# Minibinder mutations against an Actinomycetota sigma-70 factor

The target was the DNA-directed RNA polymerase sigma-70 factor from Actinomycetota.

Target sequence, possibly a single domain: MTAAHPREDDRQERFRRLAALVHEPLQRYALRRVEPADVDDIVAETLLVLWRRLDEVPADAELPWCYNVARNCVANLRRSETRRGRLIRRLAGEAPAAAGLDGARLELGPDLHGALASLRVKDREVVLLWAWEGLAPREIAIALGTSANAVSLRLSRAKRRLRAYLSHDEPGQDPTGAGQITGVSGKEAR

Starting binder sequence: MNKIYTREEVKEIIRERLKMWAEDLKGDEHEDENLSPDEALAVVKEVMGERETFTQAQVDYLVLVGLPANDFGELFPNWMERQR

All structures and binding outcomes here were predicted by computation, and none was measured.

## Helix 1, helix 3 and the C-terminal helix

The first candidate combined R to F at position 17 with D to G at position 71, which sharply lowered predicted affinity. Binder R17 had hydrogen-bonded to the backbone of target A131 and W132, and binder D71 had formed a salt bridge with target K159. Neither new side chain could make those bonds, and the candidate could not be placed reliably on the target. The starting design remained the parent sequence.

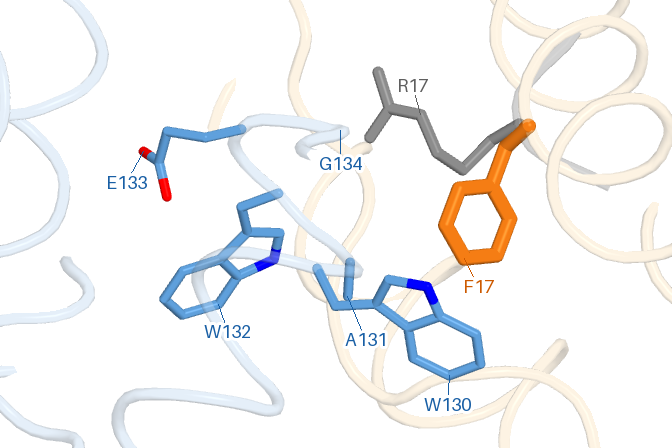
R to F at position 17, overlaid on the parent pose near target A131, W132 and G134, with the old side chain gray, the new one orange and target residues blue. Throughout, dashed lines are the polar contacts of just the one model drawn; the text counts only contacts that most of the models share.

When the binder took on V to W at position 63 and L to Q at position 75, the result was a large predicted loss of binding. Binder V63 had rested against target A131 and W132, and binder L75 against target R163 and S167. Tryptophan may have been too bulky for the valine's place, but no dependable complex emerged to show this. Both mutations were dropped.

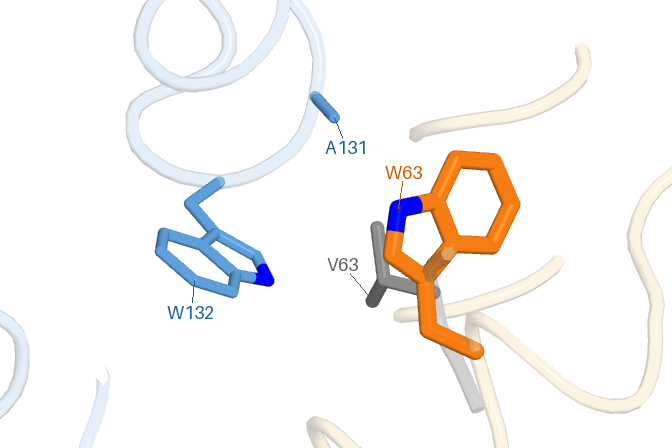
V to W at position 63, overlaid on the parent pose beside target A131 and W132.

The computed outcome for Q to N at position 83, compared with the parent sequence, was a loss. Binder Q83, near the end of helix 4, had only grazed target G109 and P110. So slight a contact did not explain why a shorter amide left the binding mode uncertain. Q83 stayed.

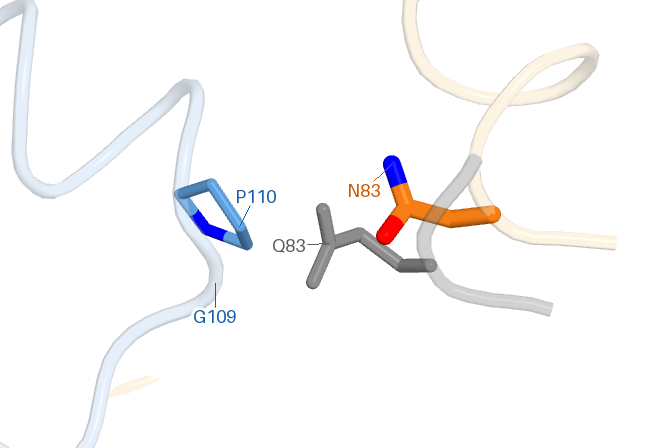
Q to N at position 83, near target G109 and P110.

Changing Q to E at position 58 lowered modelled affinity. This helix 3 residue had no consistent target partner in the parent sequence, and the candidate had no trustworthy placement, so the cost of the added negative charge went unexplained. Q58 was retained.

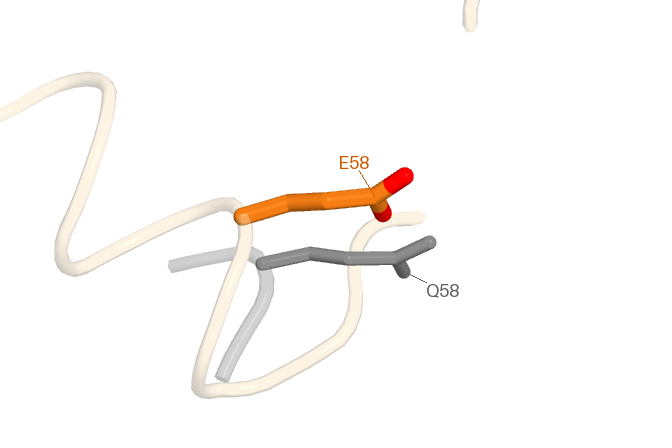
Q to E at position 58, with no target residue near enough to draw.

With Y to F at position 61 and Q to H at position 83, the binder was predicted to bind far more weakly. Binder Y61 had lain against target L108 and L112. Phenylalanine kept the ring and removed the hydroxyl, but the complex was too uncertain to interpret, and position 83 had already proved sensitive alone. Neither mutation was kept.

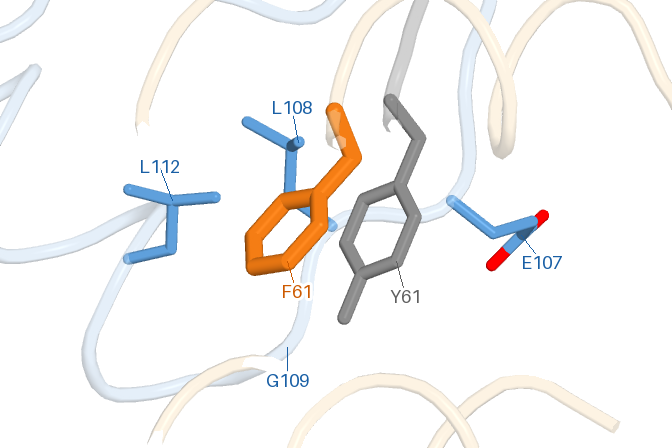
Y to F at position 61, overlaid on the parent pose among target E107, L108, G109 and L112.

For D to S at position 24 with L to V at position 67, the predicted outcome against the parent sequence was a loss. Both original residues had touched target W130, with binder D24 also hydrogen-bonding to it. Shortening both may have left that indole poorly supported, although no reliable structure was available to confirm it. The pair was discarded.

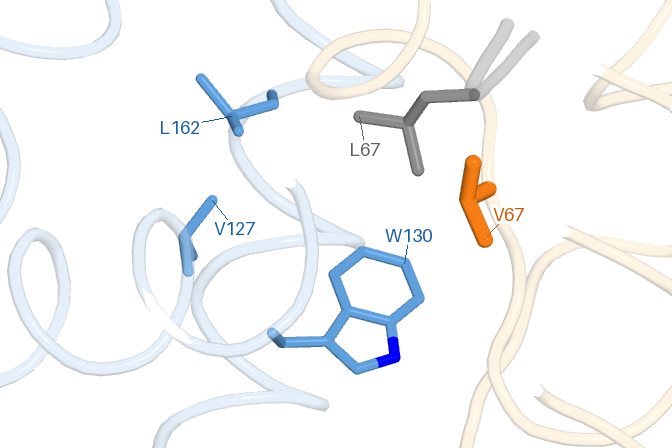
L to V at position 67, near target V127, W130 and L162.

## The junction of helices 3 and 4

Mutating D to V at position 71 raised predicted affinity, and this candidate became the parent sequence. Binder V71 gave up the salt bridge to target K159 but still lay against that lysine. Binder L75 also moved from target S167 to L166, which binder P68 stopped touching. A lysine has a long hydrocarbon stem, and nonpolar contact with it may have been worth more than a charge pair competing with water.

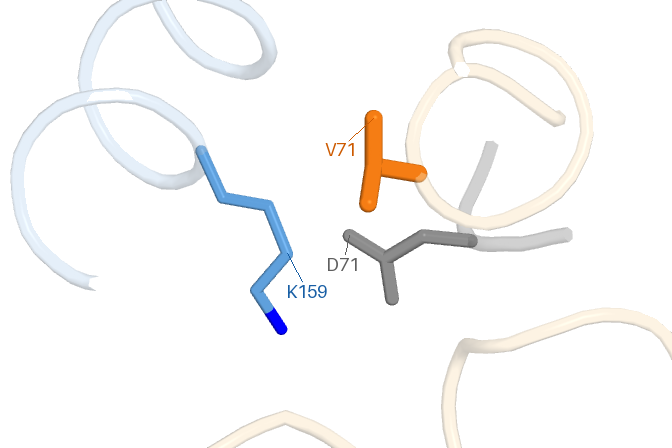
D to V at position 71, beside target K159.

Adding G to N at position 73 and E to N at position 74 resulted in weaker computed binding. Binder G73, in the connecting loop, had made no lasting contact, and binder E74 had just brushed target R163. Neither asparagine engaged the target, the binder shifted, and its F72 lost target L162. The turn may have needed glycine's flexibility, though that mutation was not tested alone. Both were set aside.

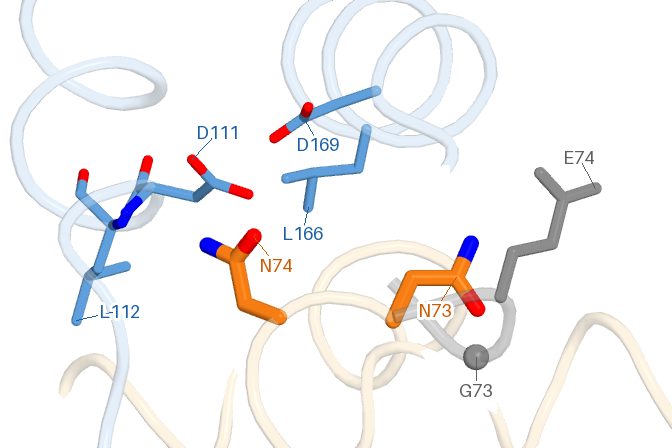
G to N at position 73 and E to N at position 74, with the old binder overlaid on the new pose near target D111, L112, L166 and D169.

Relative to the parent sequence, the predicted outcome for P to F at position 68 with L to E at position 75 was a large gain. Binder P68 had most recently touched target L112, whereas F68 reached target L162. Binder L75 had leaned on target L166, whereas E75 only skimmed L166 and S167. The binder repositioned, bringing its V47 and R51 onto target L108, with R51 hydrogen-bonding to the backbone of target E107.

Phenylalanine plausibly filled a hydrophobic space and suited the helix better than proline, but the credit could not be divided between the mutations. Both joined V71 in the new parent sequence.

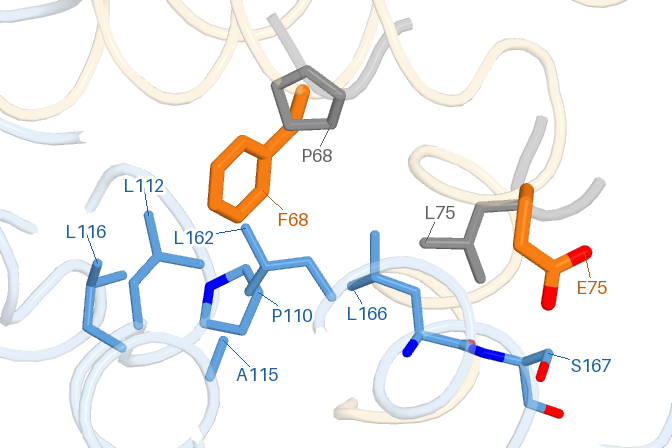
P to F at position 68 and L to E at position 75, among target residues including L112, L162, L166 and S167.

## The loop after helix 1 and the N-terminus

Switching D to K at position 32 left predicted affinity about unchanged. Neither side chain held a contact with the target, which probably explained why this loop tolerated a charge reversal. The mutation was not carried forward.

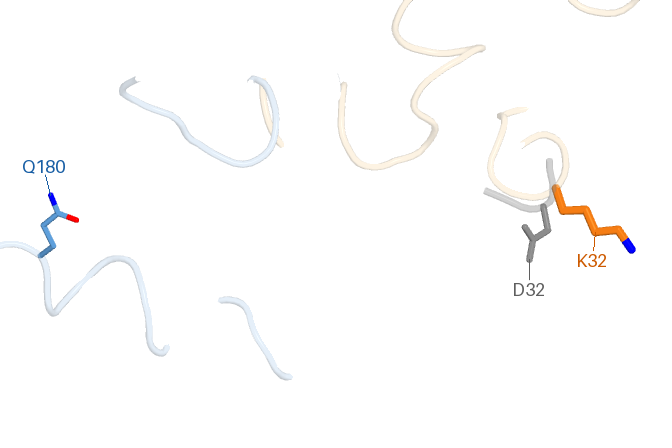
D to K at position 32, shown with target Q180.

When the binder took on E to L at position 33, modelled binding hardly changed. The salt bridge from binder E33 to target R163 disappeared, and leucine found no partner. Binder V47 and R51 also slid from target L108 toward L106. The salt bridge appeared dispensable, but the parent sequence stood.

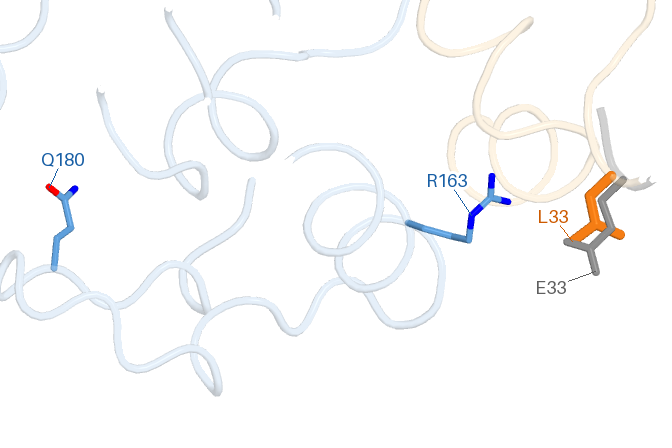
E to L at position 33, shown with target R163 and Q180.

The computed outcome for M to G at position 1 with K to E at position 45, set against the parent sequence, was a wash. Binder M1 had touched target Q27, while G1 scarcely reached target L31. Position 45, in helix 2, had no steady partner either way. Elsewhere, binder E75 gained a hydrogen bond to target S167 and binder V63 lost target W132. Neither mutation was adopted.

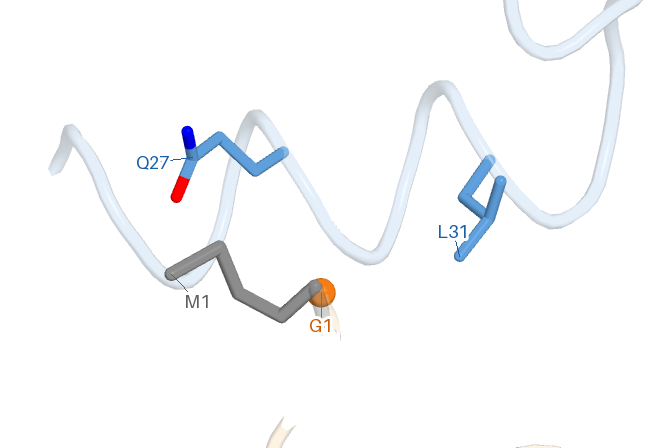
M to G at position 1, near target Q27 and L31.

## The face of helix 4

Changing E to P at position 75 lowered expected affinity. The light contact of binder E75 with target L166 and S167 vanished, and the binder moved, separating its V47 from target L108 and breaking its R51 hydrogen bond to the backbone of target E107. Since glutamate had touched so little, proline's constraint on the backbone seemed the likelier cause. E75 stayed.

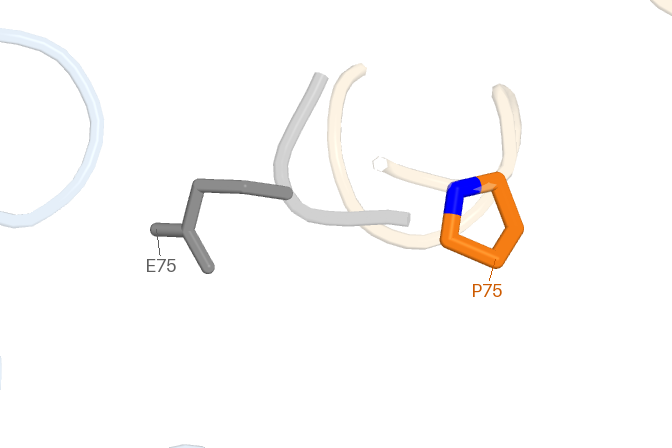
E to P at position 75, with the old binder overlaid on the new pose and no target residue near enough to draw.

Giving the binder K to L at position 11 and W to F at position 79 produced essentially no change in predicted binding. Position 11 engaged the target in neither form. Binder F79 kept the tryptophan's contacts with target P110, Y165 and L166 but no longer reached L112, suggesting that a smaller aromatic ring could do most of the job. The parent sequence was retained.

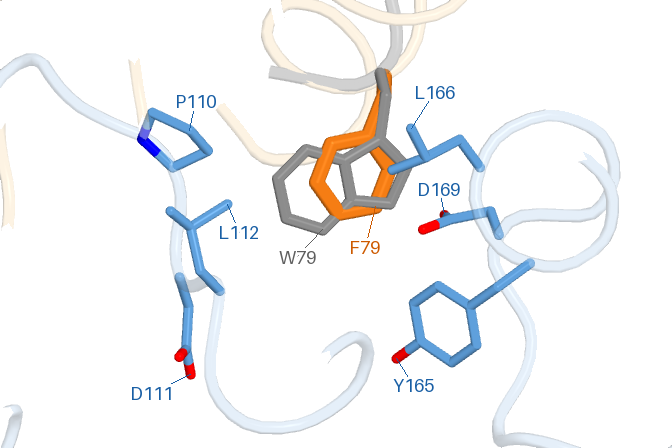
W to F at position 79, near target P110, L112, Y165 and L166.

## The central face of helices 1 and 3

Against the parent sequence, the predicted outcome for D to W at position 60 with Q to K at position 83 was a heavy loss. Binder W60 kept the backbone hydrogen bond to target W132 and added contact with target L31, but lost the aspartate's salt bridge to target R32. Nearby, binder Q56 came away from target R28. Binder K83 still touched target P110, as Q83 had. Replacing a compact acid with a bulky ring was the more visible disruption, though its effect was not isolated. Both mutations were dropped.

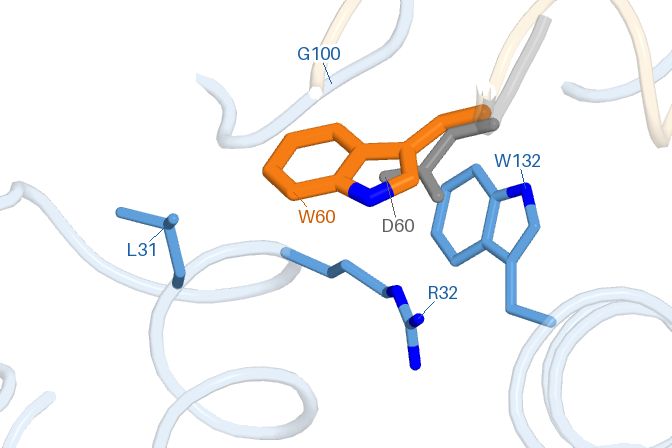
D to W at position 60, among target L31, R32, G100 and W132.

Mutating L to E at position 67 reduced computed affinity. Binder L67 had nestled against target W130 and A131, while E67 kept only W130. Binder R51 also lost its hydrogen bond to the backbone of target E107. Stripping water from a carboxylate at this nonpolar patch was probably costly, and L67 was kept.

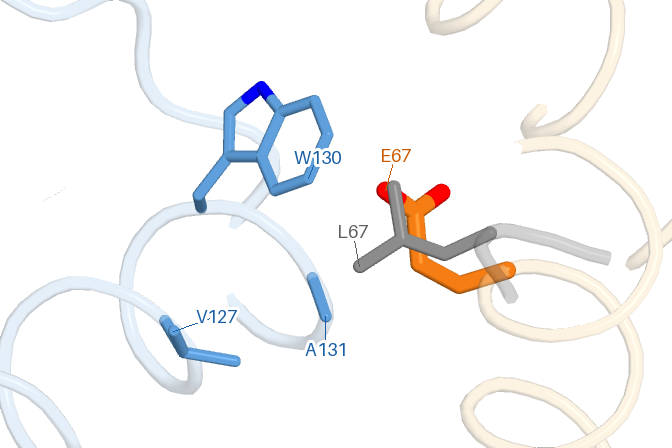
L to E at position 67, beside target V127, W130 and A131.

With D to M at position 24 and Q to W at position 56, the result was a predicted loss of binding. Binder M24 still touched target W130 and P137 and reached A136, but lacked the hydrogen bond to W130. Binder W56 lay on target L31 and R32, whereas Q56 had met R28. Both candidates that replaced D24 had fared worse, which suggested that its hydrogen bond mattered, although each carried a second mutation. The pair was not adopted.

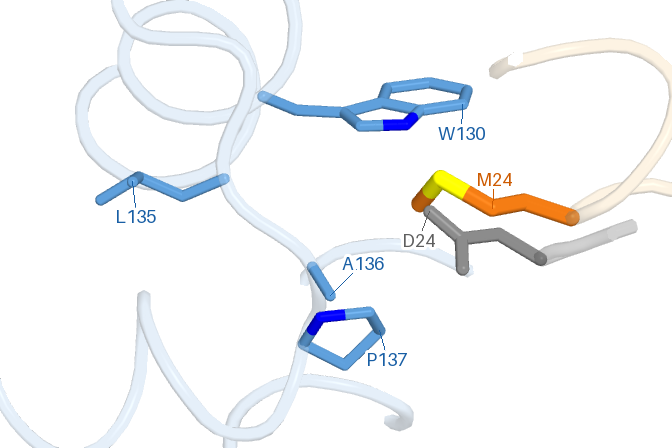
D to M at position 24, near target W130, L135, A136 and P137.

The modelled outcome for F to Y at position 68, compared with the parent sequence, was a loss. Binder F68 had contacted target L162, whereas Y68 lay against target L112 and A115 and hydrogen-bonded to the L112 backbone. Binder Q58 also traded target L106 for A104 and E107. The new hydrogen bond apparently did not repay placing a hydroxyl among nonpolar side chains and leaving L162. F68 stayed.

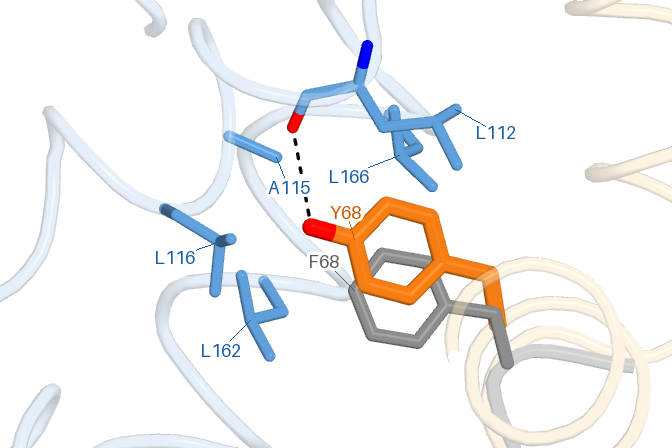
F to Y at position 68, among target L112, A115, L116, L162 and L166.

## The whole interface

The best design carried P to F at position 68, D to V at position 71 and L to E at position 75. It was predicted to bind far better than the starting design, through a confidently modelled interface.

Final binder sequence: MNKIYTREEVKEIIRERLKMWAEDLKGDEHEDENLSPDEALAVVKEVMGERETFTQAQVDYLVLVGLFANVFGEEFPNWMERQR

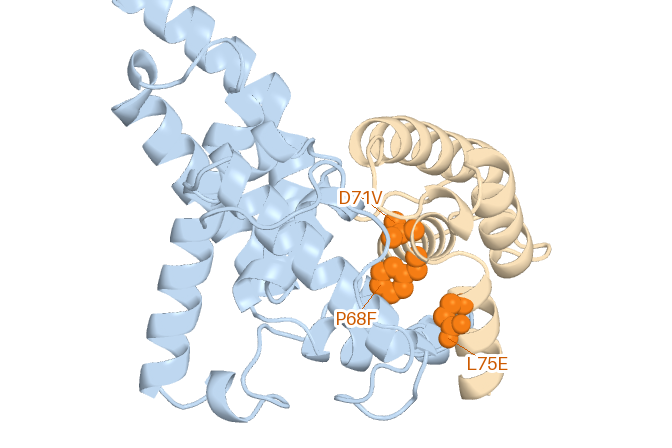
The final complex, with the target pale blue, the binder pale orange and the mutated side chains F68, V71 and E75 as orange spheres.

The predictions favored a largely hydrophobic helix 3 at the centre of the interface. Binder Y61 lay along the target stretch from G100 to L112, while aliphatic V63, L64 and L67 together covered target W130 to W132. Binder F68, V71 and F72 met the target helix from K159 to L166, with valine preferred over aspartate at position 71. An aromatic residue at binder position 79 spanned target P110, Y165 and L166.

Around that core, the favored design kept polar anchors: binder R17 to the backbone of target A131 and W132, binder D24 to target W130, binder R51 to target E107, and binder D60 to target R32. None was mutated alone, so their importance remained an inference. Binder positions 1, 11, 32, 33 and 45 tolerated the mutations tried.

The predictions argued against glutamate at binder positions 58 and 67, tyrosine at 68, proline at 75 and asparagine at 83. With less certainty, because the mutations came in pairs, they also disfavored bulky tryptophans at positions 56, 60 and 63, removal of the Y61 hydroxyl, and asparagines in the turn at 73 and 74.